Target, a mycothiol-dependent enzyme of the maleylpyruvate isomerase family from Micromonosporaceae (possibly a single domain): MSAPVVPREREALLAWFTASTRELLDALREAGPDRGCWTWWGPSQSPQTTGAIARHQLQQVAVHTYDAQVAVGDPQPLPVAVALDGVDEFLTTCVATTFPWPHEPAVVDYHATEGRSWWIRFSTDGASTARLPVPVATEDPAATRACARGTAHDLVMFCYGRIAMDALRLDGDRRVFEQLIAWEPGT

Starting design, an 89-residue minibinder: GKGEGDFLTVEKEEVDGKTVPRIRPLPLSEEEIVAMFALLLSDDGDGKKKRKKKRKKIRKKIKKKAEKEPDSQDDILELLAGPKELLAA

The predicted pose of the binder on its target:
Amino acid sequence: MSAPVVPREREALLAWFTASTRELLDALREAGPDRGCWTWWGPSQSPQTTGAIARHQLQQVAVHTYDAQVAVGDPQPLPVAVALDGVDEFLTTCVATTFPWPHEPAVVDYHATEGRSWWIRFSTDGASTARLPVPVATEDPAATRACARGTAHDLVMFCYGRIAMDALRLDGDRRVFEQLIAWEPGT
Amino acid sequence: GKGEGDFLTVEKEEVDGKTVPRIRPLPLSEEEIVAMFALLLSDDGDGKKKRKKKRKKIRKKIKKKAEKEPDSQDDILELLAGPKELLAA
């Protein structure tokens, strides 16, 4: 068992960080996308594979690069395709799990102005997500309904808690979004 | 828990005499990771004109790749290779 020694001098730390991210990239390239591997997520709609790790890491890079841009005072929107993938990846990896929703059943739509939409259902069995449209038979007229509209960038940043719900155009029962923000699955 | 996920790396372990790569969380805080990206964004001061042209070419390639959704591992890995170019103006 050898824990890595993390340099604390800033220049050495940056070199170490850069090398560590490159080593992951090289390992993923060699393994290909279909190898089963450890993931920090448990059962979800995202598979526990090297391909899903690469997809997730891209979103982590995108979000933290954006955070750095905010810190230096020059934020740029994510590229549209990365943001669209980011909404989908967040929903399948982080939301669509088996942890019970602790509120009344709910259905939420996300609508990106770029022309893509998602359906998310929350229940005591956990959450699930799909691209819209979904079959009419999947509708639950008793479920609380809400929707959020925004750019793909704003939707994915809302997912990551970087922007507030008031930055989106919200319809339906807004309490669902307050409940979603407060929800800590697995705790 | 907003489902933020972990920033990842790989560690090599010895298992039965073989070196095996294992995916693990990077042992830095979120604040430290953001600081690393902030340094990467500012680190274009190595100023040779030929290096600047190569970076501009790489940036253009990365921006073009990001115009389409990544639909293969190779697409994702290419985007990961240029993180500051991914979001650069």

The site was largely helical and nonpolar. The binder's first helix lay across target L13, L14, F17, H64 and A68, its third helix covered target L25, L28 and L58, and its strands reached target W38 and I53. All structures here were modeled, and every effect on binding is a prediction drawn from them.

## Step 1: G5M

G5M left predicted binding about the same. The loop glycine had only grazed the target, whereas methionine lay against target W40, F90, C94 and Y160. Binder E4, however, lost its backbone hydrogen bond to target Q60 and its salt bridge to R162, which may have offset the gain. The starting design remained the incumbent.

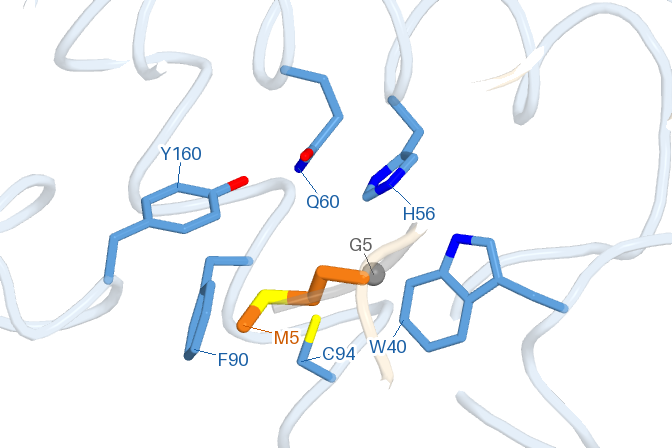
G5M near target W40, F90, C94 and Y160, with the old side chain gray, the new one orange and target residues blue. These views use one predicted model apiece and draw its polar contacts as dashes; the description keeps to bonds found in a majority of the models.

## Step 2: M36F

With M36F, predicted binding was far weaker. In the first helix, methionine had fitted against target L13, L14 and F17; phenylalanine kept only L13. A flexible chain could probably follow this surface where a rigid ring could not. Binder E4 and T9 also lost hydrogen bonds.

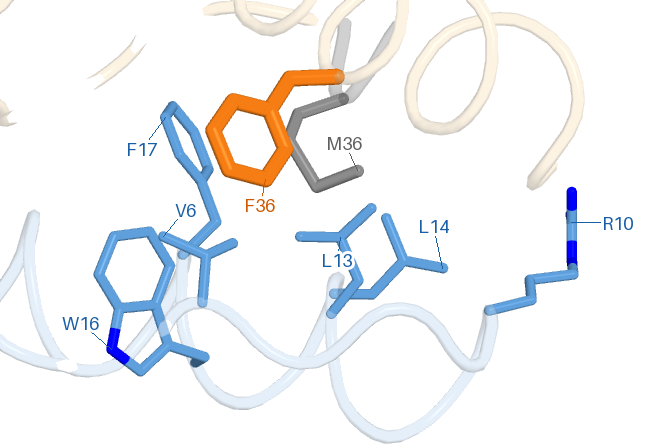
M36F with target L13, L14 and F17.

## Step 3: G5Q

G5Q ranked level with the incumbent and was not kept. Glutamine reached target W40, H56, C94 and Y160, and binder K2 gained backbone partners in target L180 and W183, but binder E4 again lost its polar links. Neither a polar nor a nonpolar side chain had brought a net benefit here.

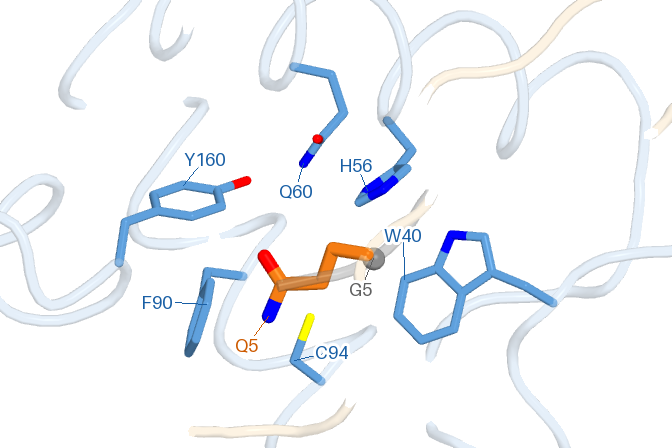
G5Q with target W40, H56, C94 and Y160.

## Step 4: M36F and L41F

Combining M36F with L41F ranked far lower. Binder L41 had rested on target A68 and Q69, along the same helix as M36. The variant could not be placed reliably, so its contacts were unknown. M36F had been costly alone, leaving the role of L41F uncertain.

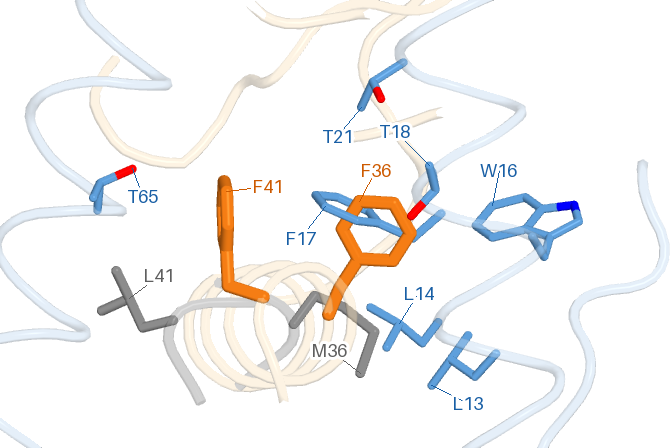
M36F and L41F laid onto the earlier design's pose, near target L13, L14, F17 and T65.

## Step 5: G3K

The G3K variant was predicted to bind worse. The loop glycine had brushed target F90 and C94, and lysine found no lasting partner. Binder V10 and I23 slipped off target A27 and C37, respectively. Lost backbone freedom may have mattered, but the contacts offered no clear cause.

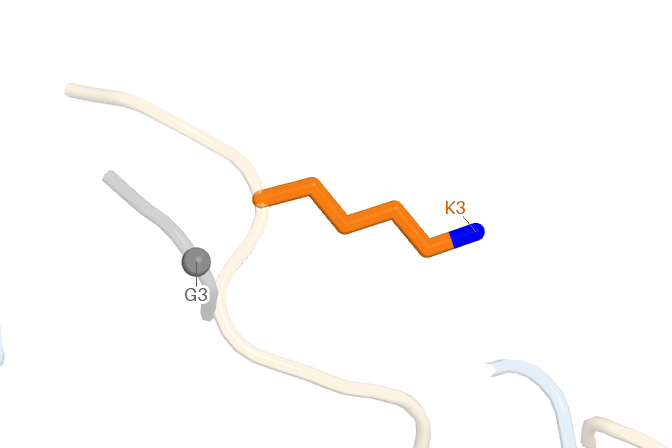
G3K, with the old binder laid onto the new pose and no target residue close enough to draw.

## Step 6: L87V

L87V made no real difference to the ranking. Near the end of the third helix, the shorter valine retained target T65 and Q69 while giving up Y66 and L78, suggesting that leucine's extra reach contributed little. The incumbent stood.

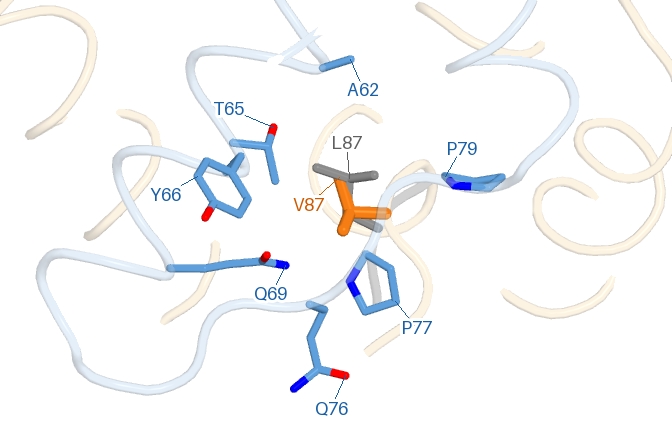
L87V with target T65, Y66 and Q69.

## Step 7: L86F

Predicted binding held steady with L86F, which was not adopted. This third-helix leucine had only skimmed target L58, P79 and V82, and phenylalanine made no consistent contact. Added hydrophobic bulk apparently had nothing to settle against.

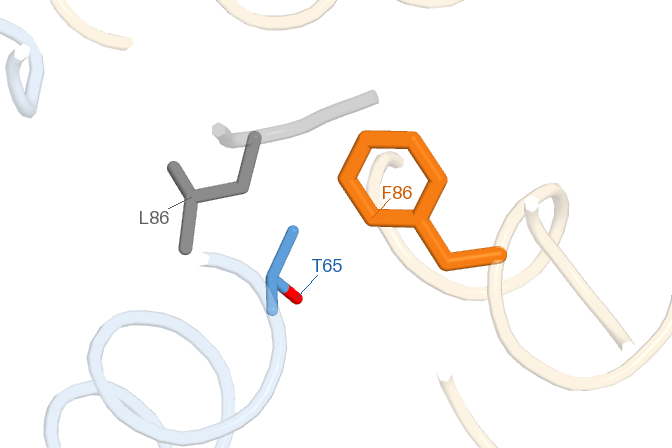
L86F near target T65, with the old binder laid onto the new pose.

## Step 8: L8N

L8N was inferior by the score. In the first strand, leucine had packed against target I53 while its backbone bonded to Q57. Asparagine preserved that bond and added another to Q57, but abandoned I53, and binder E4 lost its polar links. The new hydrogen bond probably could not repay the lost nonpolar packing.

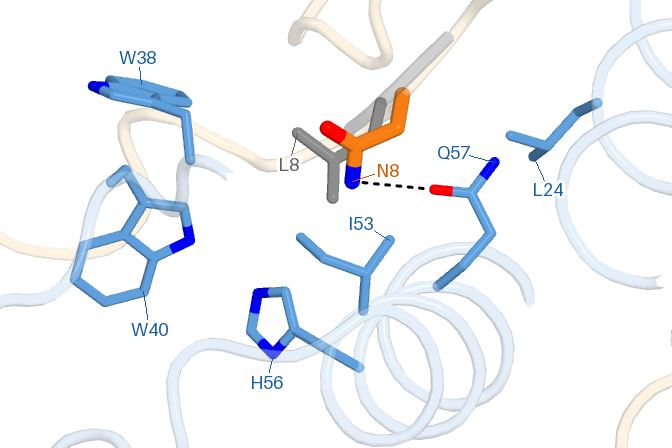
L8N with target I53 and Q57.

## Step 9: D6F and I23V

Together, D6F and I23V weakened predicted binding. In the loop, phenylalanine stayed on target W40 and gained a backbone hydrogen bond to H56. In the second strand, valine kept target I53 but lost C37 and W38, while binder V10 left target E23 and A27. Looser strand packing was a plausible cause, though neither mutation was tested alone.

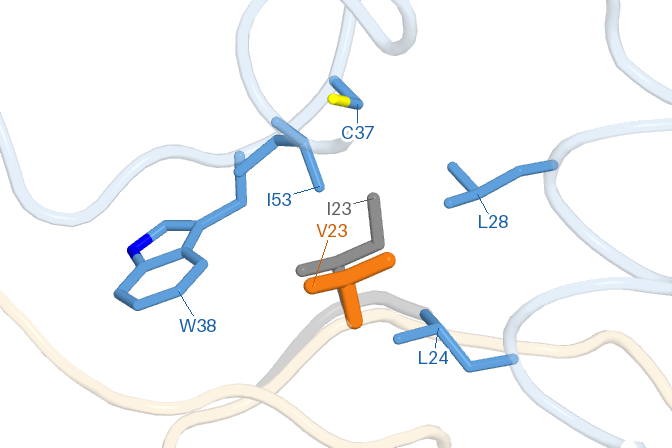
I23V with target C37, W38 and I53.

## Step 10: L26F and I33A

The pair L26F and I33A was predicted to bind much worse. At loop position 26, phenylalanine touched target W16 and F17, as leucine had. In the first helix, isoleucine had spanned target F17 and H64, whereas alanine scarcely reached H64. That suggested a gap in the hydrophobic interface, although L26F could have shared the blame.

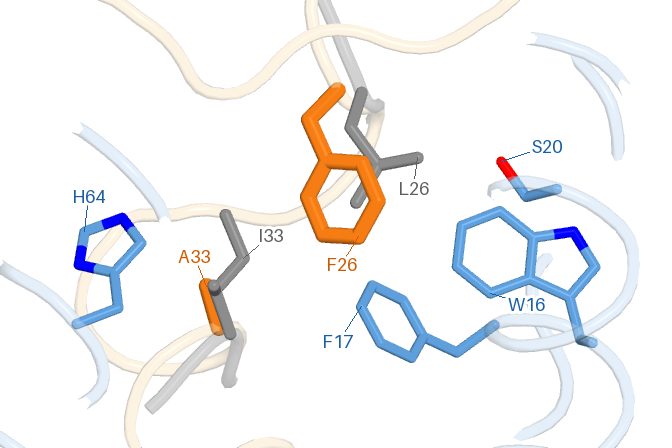
L26F and I33A with target W16, F17 and H64.

## Step 11: I76E

I76E ranked far below the incumbent. Glutamate occupied isoleucine's place on the third helix, against target A54, R55 and L58, but brought a negative charge close to target D85. Repulsion and the cost of stripping water from a carboxylate likely outweighed any attraction to R55.

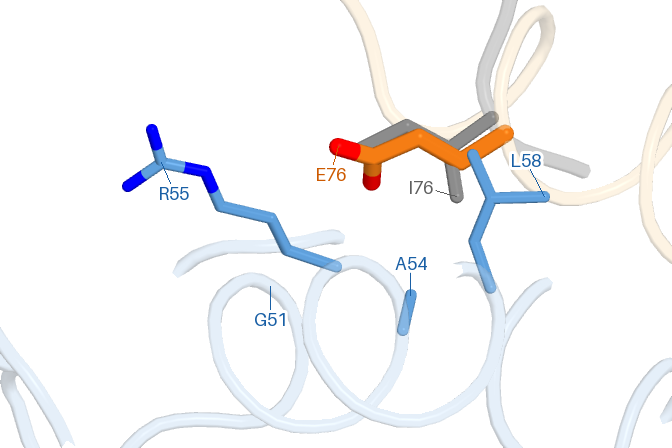
I76E with target A54, R55 and L58.

## Step 12: F37Y and Q73F

With F37Y and Q73F, predicted binding was stronger. In the first helix, tyrosine retained phenylalanine's contacts with target F17, V61, H64 and T65. In the third, glutamine had touched target P33 and bonded to the backbone of L28; phenylalanine instead spread over target L28, G32, P33, G51 and A54. Glycine and alanine leave room for a flat ring, making Q73F the likelier contributor, though it was not isolated. Both mutations passed into the new incumbent.

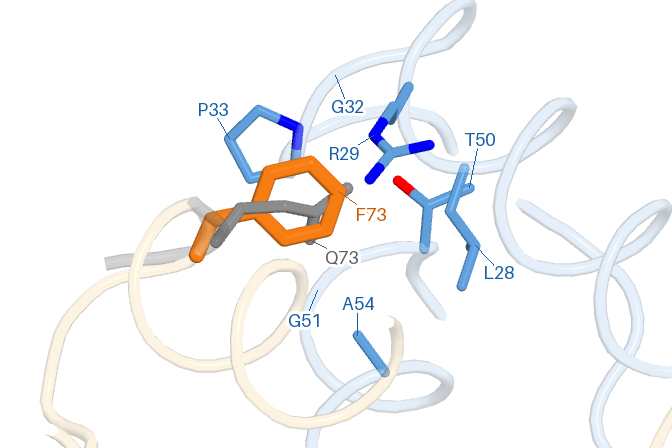
Q73F with target L28, G32, P33, G51 and A54.

## Step 13: A81I

A81I ranked lower than the new incumbent. The third-helix alanine had lain at the fringe of target L25 and R29, and isoleucine merely grazed L25. Binder L87 also lost a backbone hydrogen bond to target Q69. The branched side chain may have disturbed the helix without adding useful packing.

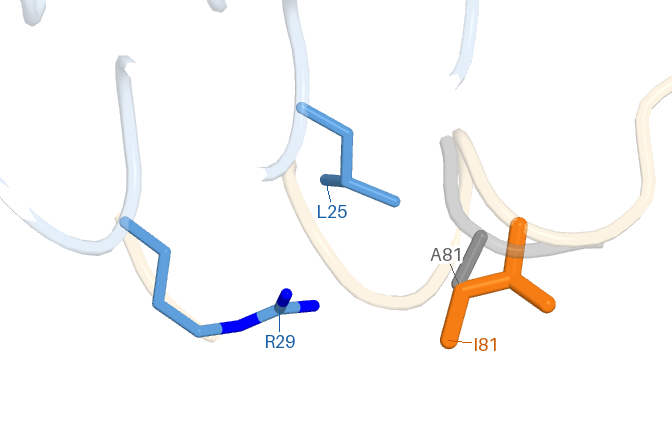
A81I with target L25 and R29.

## Step 14: L39R and S42A

L39R with S42A left the ranking essentially unchanged, and neither was kept. In the first helix, arginine preserved leucine's packing on target R10 and L14, adding a hydrogen bond to the R10 backbone and a salt bridge to E11. Its charge also sat near that of R10, perhaps canceling the benefit. Loop position 42 had no stable contact before or after.

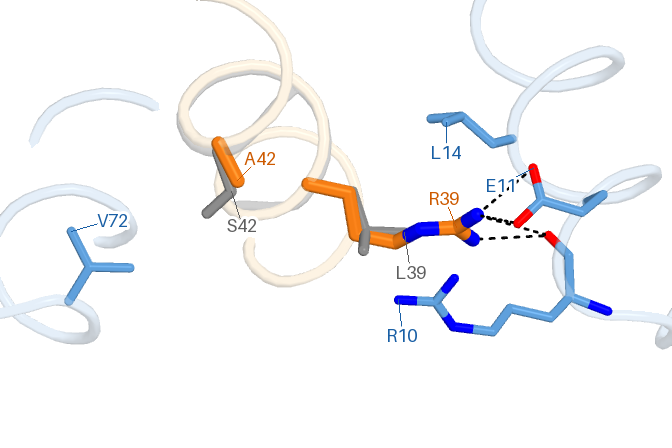
L39R and S42A with target R10, E11 and L14.

## Step 15: M36V and F73M

Predicted binding was weaker with M36V and F73M. Valine kept target L13 and F17 but lost L14, and methionine covered the ring's former patch except for target G51. Binder I33 also left target F17. Each mutation thinned the nonpolar packing, so either could have been responsible.

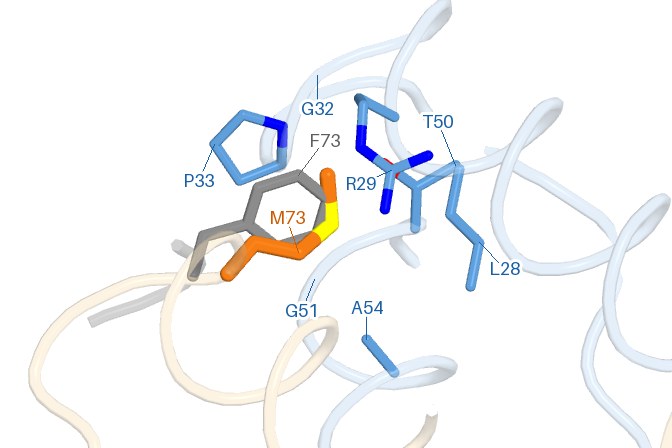
F73M with target L28, G32, P33, G51 and A54.

## Step 16: P83Y

P83Y was far superior by the score and became the incumbent. Proline had made only glancing contact with target V61 and T65, while tyrosine lay across L58, V61, A62 and T65. The ring probably filled vacant nonpolar surface, and removing proline may have relaxed the third helix. The pose shifted too: binder F7 left target T21, Q57 and Q60 and gained W16, while binder L8 gained target L24. The benefit may therefore have extended beyond the ring itself.

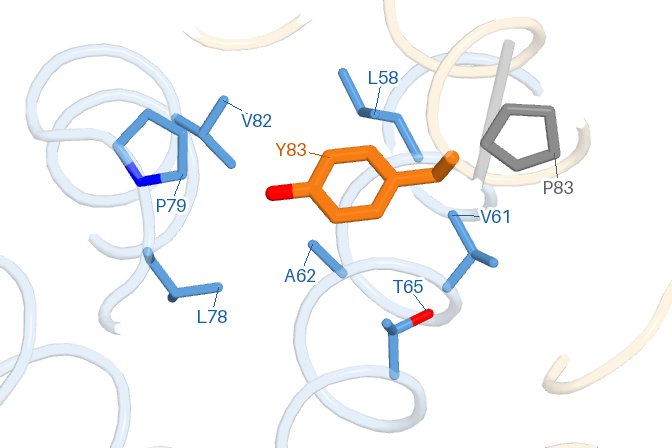
P83Y with target L58, V61, A62 and T65.

## Step 17: D6L and K68L

D6L and K68L produced no appreciable change in predicted binding. Aspartate had been marginal in the shifted pose; leucine packed on target W38, I53, H56, Q57 and Q60, with backbone hydrogen bonds to the glutamines. Loop position 68 still only skirted target A81, and binder F73 lost target A54. The contacts did not explain why the richer packing brought no gain, and the incumbent stayed.

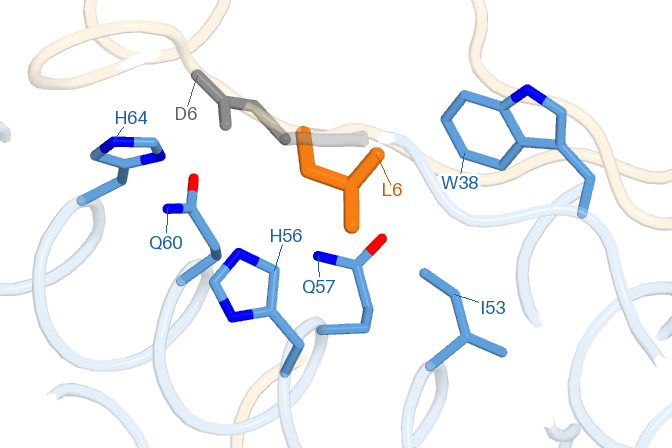
D6L with target W38, I53, H56, Q57 and Q60.

## The final design

The best design came from step 16 and carried F37Y, Q73F and P83Y. It ranked far above the start, with a confidently modeled interface.

Final sequence: GKGEGDFLTVEKEEVDGKTVPRIRPLPLSEEEIVAMYALLLSDDGDGKKKRKKKRKKIRKKIKKKAEKEPDSFDDILELLAGYKELLAA

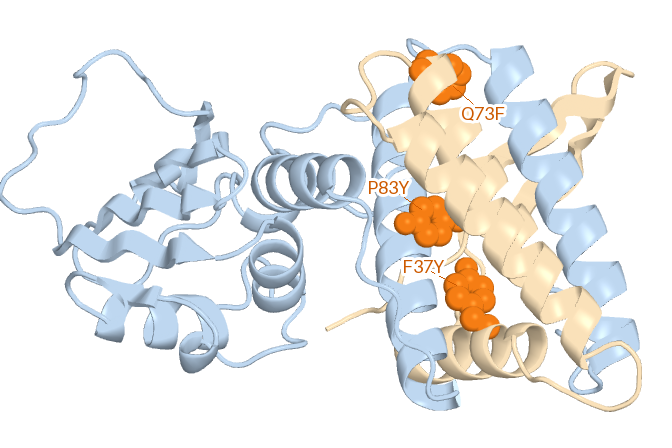
The final complex, with the target pale blue, the binder pale orange and side chains differing from the start as orange spheres.

## What the target wants

The predictions favored broad nonpolar coverage from the binder's first and third helices. The clearest gain came from tyrosine at binder position 83, over target L58, V61, A62 and T65. Phenylalanine at 73, beside target G32, P33 and G51, and tyrosine at 37, on target F17, V61 and H64, were favored as a pair.

Around these rings, the predictions supported keeping binder L8 on target I53, a flexible M36 on target L13, and an uncharged I76 on target A54 and L58. Evidence for binder I23 and I33 was less direct, coming only from paired mutations.

They disfavored a ring at binder position 36, an acid at 76, asparagine at 8, lysine at 3 and isoleucine at 81. Extra contacts around positions 5, 6 and 39 brought no predicted gain. Added bulk appeared most useful where a helix held it against uncovered nonpolar surface.